# Nanobody variants against an XRE family transcriptional regulator

The target was an XRE family transcriptional regulator from Pseudomonadota.

Target sequence: MDSRELVAWNMRRLRVGQTLSQERLAELAEVDRTYVSRLERMMENPSIGILDKIATALGVSIAELFAPPSAEEPKPKPLKAGRRPKVVE

Starting nanobody, numbered sequentially along the chain: DVQLVESGGGLVQAGGSLRLSCAASGFTFSSYGMYWGRQAPGKGREWVSGIAGEENKKAYASSVKGRFTISRDNAKNTLYLQMNNLKPEDTALYYCARVVGRGEGYSYWGQGTQVTVSS

All structures and binding effects described here were predicted by computation, and none was measured at the bench.

## Round 1: V99→Q

The first mutation put glutamine in place of CDR3's V99, which lightly touched target L14, Q18, L58, G59 and V60. Predicted affinity fell sharply, and the starting design remained the baseline. The variant could not be placed reliably on the target, but a longer, polar side chain probably suited this largely nonpolar spot poorly.

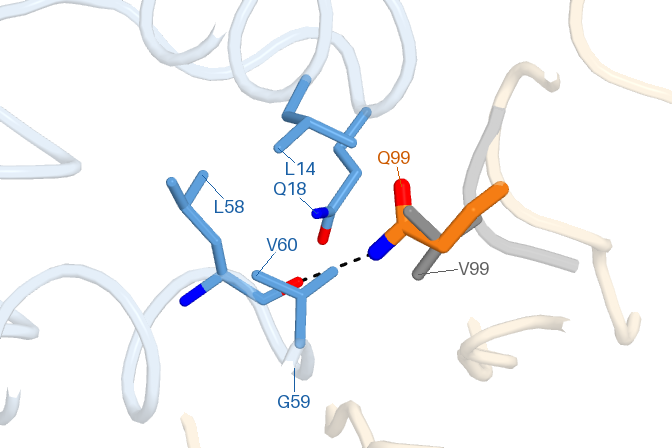
V99→Q is shown with the old side chain in gray, the new one in orange, and target L14, Q18, L58, G59 and V60 in blue. Each close-up shows one of several predicted models, with close polar atoms joined by dashes; some don't hold up in repeat predictions, and the text doesn't count them.

## Round 2: G105→W

G105 in CDR3 only grazed target K77. With tryptophan there, the nanobody was predicted to bind better and became the baseline. The indole packed against target W9, R13 and E73, probably burying surface that glycine could not reach. Nearby, binder R102 gave up a hydrogen bond to the backbone of target P68 and gained a salt bridge with target E64.

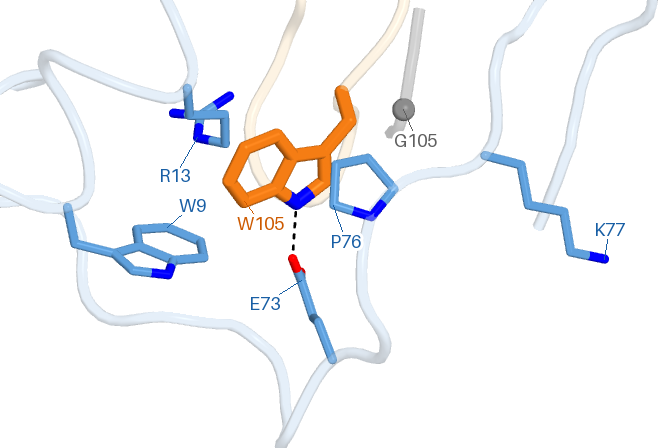
G105→W is shown with target W9, R13, E73, P76 and K77.

## Round 3: A52→D/E55→R/Y106→M/S107→A

In CDR2, A52 rested on target G59 and E55 brushed target S61. In CDR3, Y106 had no stable partner, while S107 hydrogen-bonded to the backbone of target G17. Mutating all four made binding less likely, by the model, so the baseline stood.

R55 formed a salt bridge with target D52, M106 packed on target P85, and the binder's own D52 lay against target G59 and V60. Alanine, however, lacked the hydroxyl to bond to target G17. That loss, or the cost of partly burying an aspartate, may have outweighed the gains.

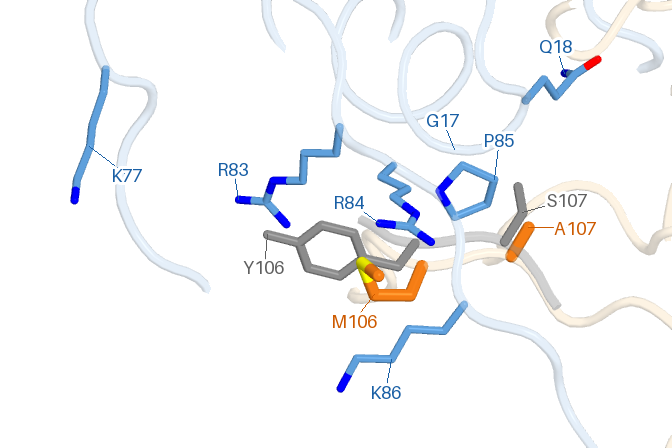
Y106→M/S107→A is shown with target G17, Q18, K77 and R83 to K86.

## Round 4: A52→N/K58→T/G103→Y/W105→P

Two of these residues were well packed, A52 on target G59 and W105 on target W9, R13 and E73. CDR2's K58 only skimmed target T56, as CDR3's G103 did target R13, S70 and E73. Predicted affinity decreased, and the set was dropped.

N52 stayed on target G59, while Y103 hydrogen-bonded to the backbone of target P68 and packed on P69 and S70. P105 merely grazed target L79 and K80, so losing the indole was a plausible cost, though it was not tested alone.

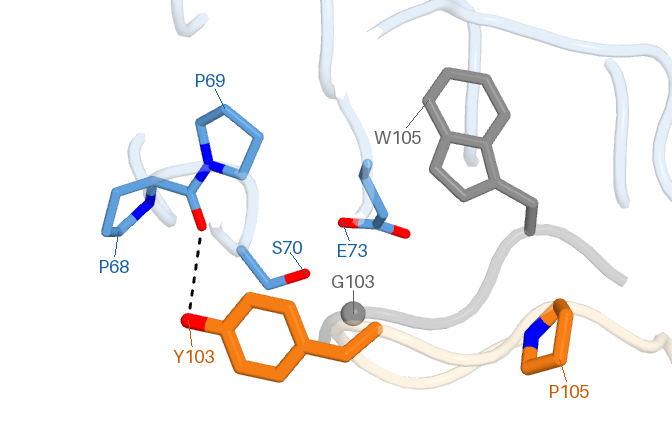
G103→Y/W105→P is shown with target P68, P69, S70 and E73, the old binder laid onto the new pose.

## Round 5: E55→R/W105→P/Y106→M/S107→A

This round recombined earlier mutations. W105 lay on target W9, R13 and E73, S107 bonded to target G17, E55 just reached target S61, and Y106 had no lasting contact. The variant was predicted to bind far worse and was set aside.

The nanobody shifted, none of the new side chains engaged firmly, and binder R102 lost its salt bridge to target E64. Removing both the indole and the hydroxyl may have left CDR3 poorly anchored.

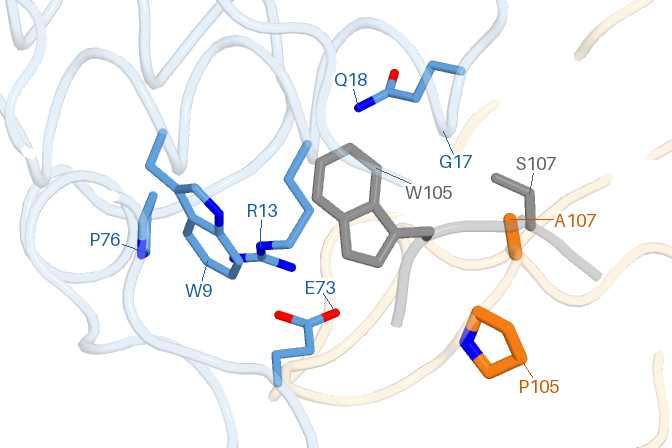
W105→P/S107→A is shown with target W9, R13, G17, Q18, E73 and P76.

## Round 6: K58→T/V100→L

K58 made glancing contact with target T56, and CDR3's V100 packed on target L14. Predicted affinity increased, and both mutations entered the baseline.

T58 remained peripheral, but L100 spread across R13, L14 and G17 of the target helix. Binder V99 now packed on target Q18, and S107 added a main-chain hydrogen bond to target G17, although binder Y35 lost its bond there. Leucine's longer reach seemed the likelier cause, but neither mutation was tried alone.

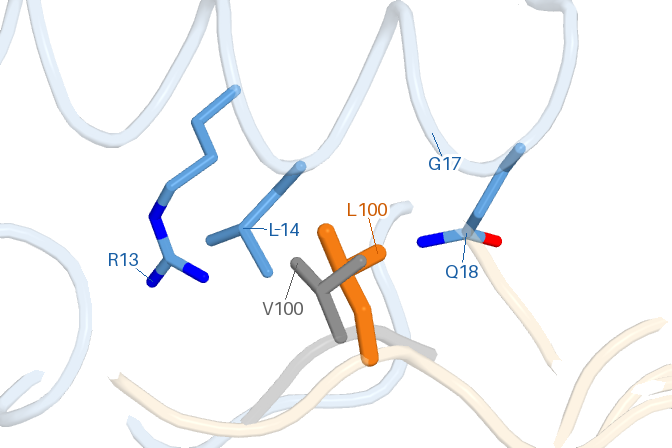
V100→L is shown beside target R13, L14, G17 and Q18.

## Round 7: Y35→F/W105→K

Y35 in CDR1 packed on target Q18, while W105 in this baseline only brushed target W9, G17 and E73. By the model, the double mutant was much less likely to bind, and it was not kept.

F35 still met target Q18, but K105 found no stable partner, the pose moved, and binder L100 and E104 lost their contacts with target R13. A flexible positive side chain was probably a poor substitute for an aromatic ring near that arginine.

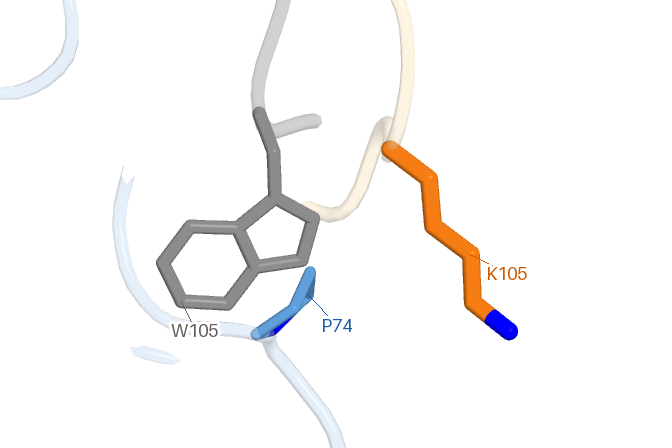
W105→K is shown with target P74, the old binder laid onto the new pose.

## Round 8: Y108→E

Y108, at the end of CDR3, made no persistent contact with the target. Glutamate there caused a large decrease in predicted affinity, leaving the baseline unchanged. E108 had no steady partner either, yet binder V99 lost its packing on target Q18, and L100 on target L14 and G17. The effect looked indirect, as though the tyrosine supported the shape of CDR3.

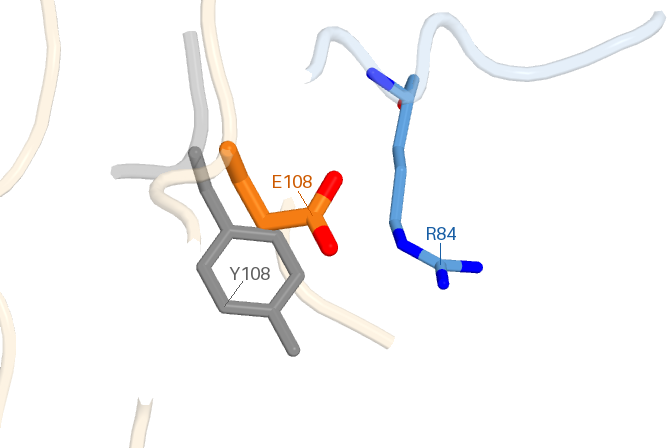
Y108→E is shown with target R84.

## Round 9: W105→P/Y106→R

Both aromatics touched the target lightly, W105 at W9, G17 and E73, and Y106 at G17, R83 and R84. The mutant was predicted to bind worse and went no further.

The replacements only skimmed target G17. Binder G103 gained a backbone hydrogen bond to target E73, but R102 lost its salt bridge to target E64 and E104 its backbone bond to target R13. Proline's restricted backbone may have reshaped the loop.

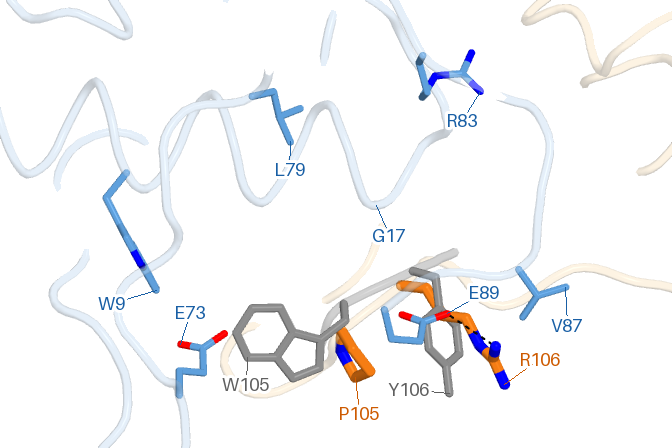
W105→P/Y106→R is shown with target residues including W9, G17, E73 and R83.

## Round 10: G101→D/Y106→E

In CDR3, G101 hydrogen-bonded through its backbone to target R13, and Y106 grazed target G17, R83 and R84. Binding became far less likely in the model, and neither mutation was retained.

D101 kept the backbone bond and E106 packed on target K86, but binder V99 lost its packing on target Q18 and S107 its main-chain bond to target G17. Despite the basic surroundings, acids did not help, perhaps because the loop needed glycine's flexibility at 101.

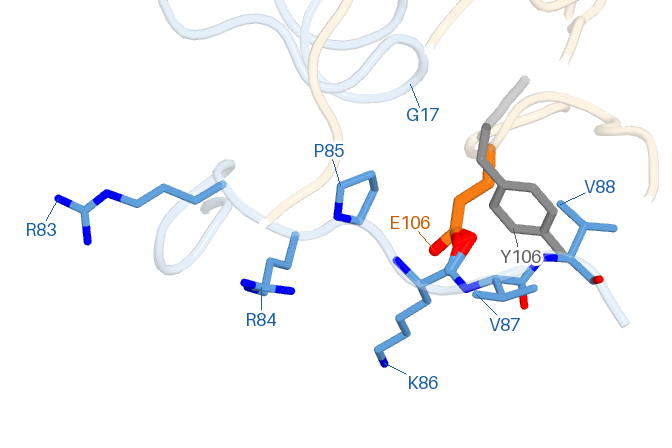
Y106→E is shown with target G17 and R83 to V88.

## Round 11: E104→D

This mutation shortened CDR3's E104, whose backbone hydrogen-bonded to target R13, by one methylene. Predicted affinity went down, so glutamate stayed. D104 formed a salt bridge with target K77, but the pose shifted, and binder V99, L100 and S107 each lost a contact with the target helix. The new ion pair may have come at the expense of the loop's overall fit.

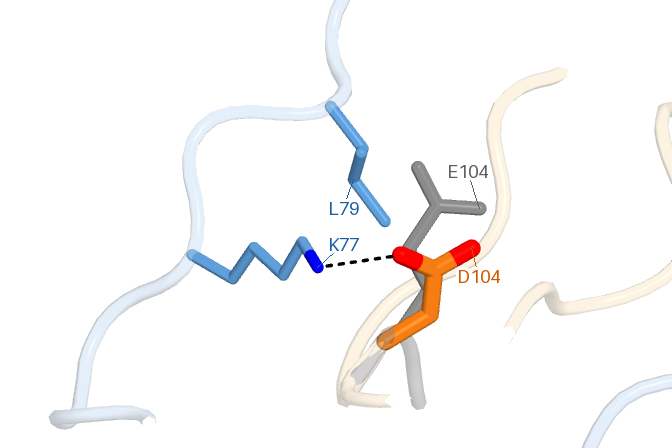
E104→D is shown with target K77 and L79.

## Round 12: Y35→N/L100→F

Y35 lay against target Q18, and L100 against target R13, L14 and G17. The model made this variant much less likely to bind, and the baseline held. No trustworthy complex emerged, so contacts could not explain the result. Phenylalanine may have crowded the helix, or asparagine may have left a gap beside target Q18.

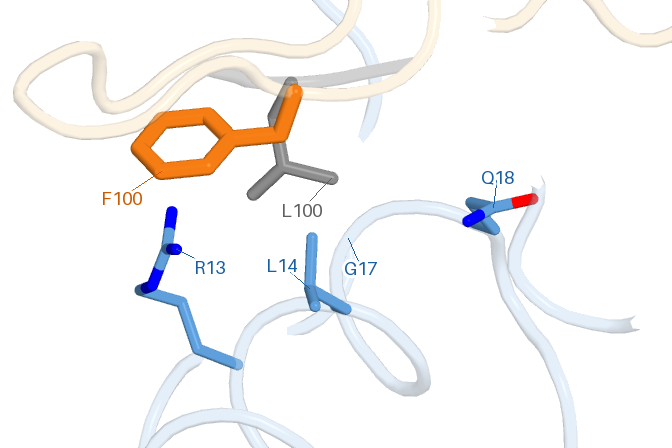
L100→F is shown with target R13, L14, G17 and Q18, the variant laid onto the earlier design's pose.

## Round 13: G101→Y/R102→F/Y106→L/Y108→L

G101 bonded through its backbone to target R13, and R102 paired with target E64 while packing on A67. Y106 touched the target only lightly, and Y108 had no steady contact. The variant was predicted to bind much worse and was discarded.

Its position on the target was too uncertain to interpret. Losing the arginine's charge, the glycine's flexibility or the support of Y108 could each have contributed.

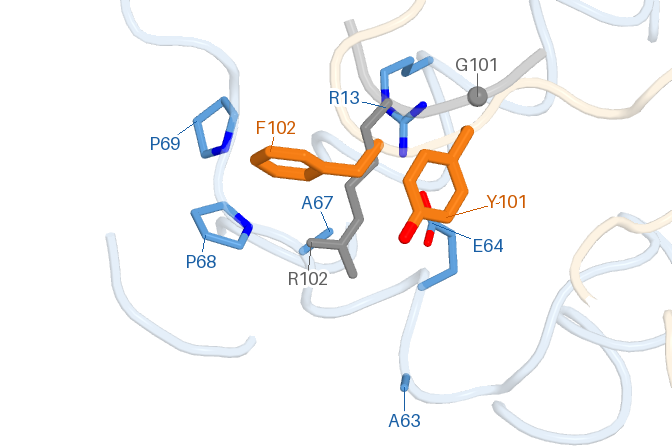
G101→Y/R102→F is shown with target R13, A63, E64 and A67 to P69.

## Round 14: K57→G/L100→Q/G101→S/G103→T

L100 covered target R13, L14 and G17, and G101 bonded to target R13. CDR2's K57 brushed target T56, and G103 brushed target R13 and E73. Predicted affinity dropped steeply, and the baseline was retained.

Q100 still packed on target L14 and G17 and hydrogen-bonded to the R13 backbone, while S101 preserved glycine's bond. However, binder A52 and V99 lost their packing, and S107 its main-chain bond. A polar residue at 100, or any side chain at 101, may have unsettled the fit.

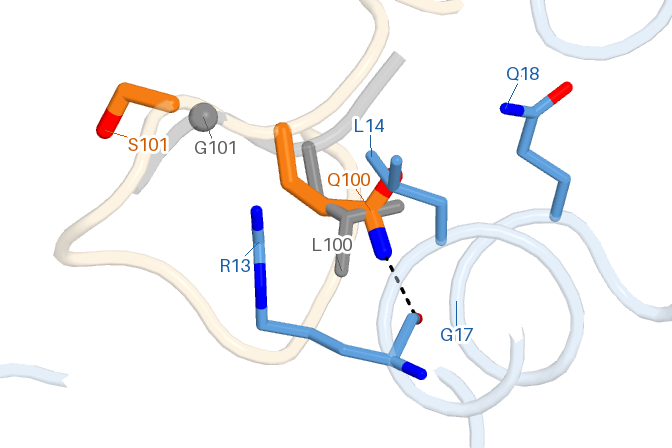
L100→Q/G101→S is shown with target R13, L14, G17 and Q18.

## Round 15: Y35→F/G53→A/Y106→Q/S107→T

Y35 packed on target Q18, CDR2's G53 had no stable contact, Y106 skimmed target G17, R83 and R84, and S107 bonded to target G17 through both main chain and side chain. This combination was more likely to bind, by the model, and became the baseline.

F35 kept the packing and T107 the side-chain bond. A53 just reached target G59, Q106 had no lasting partner, and framework W109 gained packing on target T19. Meanwhile, binder K65 lost a salt bridge to target E30, V99 its packing on target Q18, and L100 its packing on target L14. These mixed changes did not clearly explain the gain.

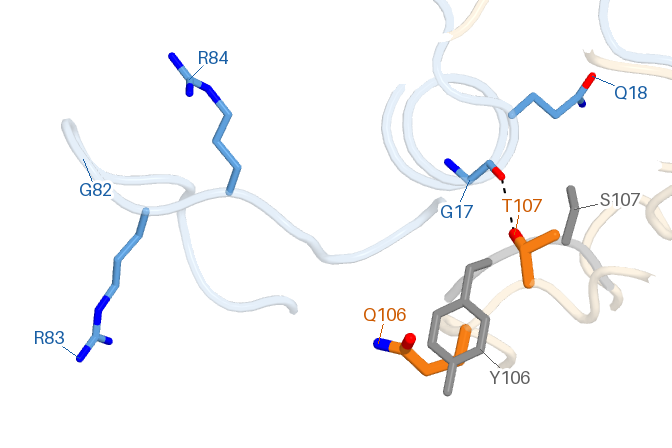
Y106→Q/S107→T is shown with target G17, Q18 and G82 to R84.

## Round 16: E104→Y

E104, still bonded through its backbone to target R13, was replaced by tyrosine. The nanobody was predicted to bind far worse, and the mutation was rejected. Y104 kept that bond, but the pose moved and binder R102 lost both its packing and its salt bridge with target E64. Since aspartate also shifted the pose, glutamate's length and charge may both have helped position the loop.

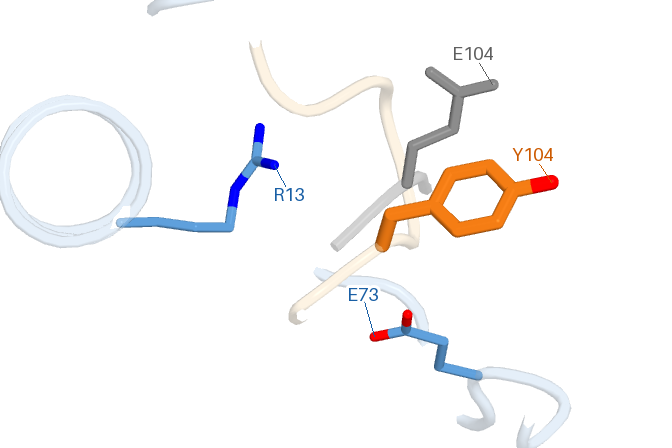
E104→Y is shown with target R13 and E73.

## Final design: Y35→F/G53→A/K58→T/V100→L/G105→W/Y106→Q/S107→T

The best design overall came from round 15 and included the mutations of rounds 2 and 6. It was predicted to bind far better than the start, with a confidently modelled interface.

Final nanobody: DVQLVESGGGLVQAGGSLRLSCAASGFTFSSYGMFWGRQAPGKGREWVSGIAAEENKTAYASSVKGRFTISRDNAKNTLYLQMNNLKPEDTALYYCARVLGRGEWQTYWGQGTQVTVSS

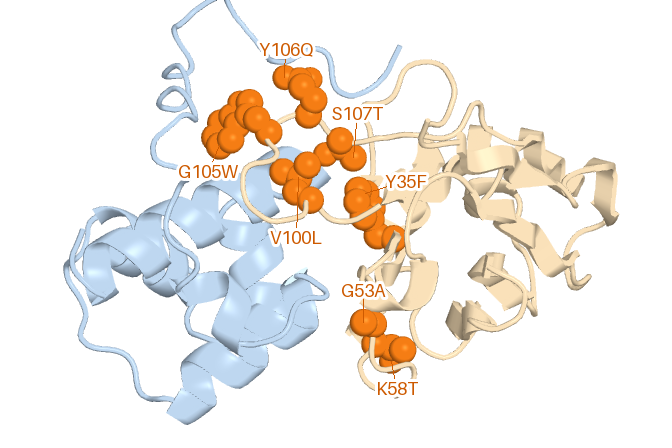
The whole final complex is shown with the target in pale blue, the binder in pale orange, and side chains that differ from the start as orange spheres.

## What the predictions favored

The predictions favored a CDR3 fitted along the target helix from R13 to Q18. Binder L100 and W105 packed on target R13, the backbones of G101 and E104 hydrogen-bonded to it, and T107 bonded to target G17, while R102 paired with target E64. This suggested a medium aliphatic side chain at 100, glycine at 101, arginine at 102, tryptophan at 105 and a small hydroxyl residue at 107. Of the gains, only tryptophan's was isolated.

Outside CDR3, an aromatic ring at 35 met target Q18, and the small A52 sat on target G59. The framework contributed through residues that were never varied: W47 on target Q18, L20 and L28, S62 on target E27, and W109 on target T19.

The model disfavored glutamine at 99, glutamate at 108 and both replacements of E104, each tested alone. It also disfavored every combination that removed G101 or W105 or put phenylalanine or glutamine at 100. New peripheral salt bridges did not raise predicted affinity when contacts with the helix were lost.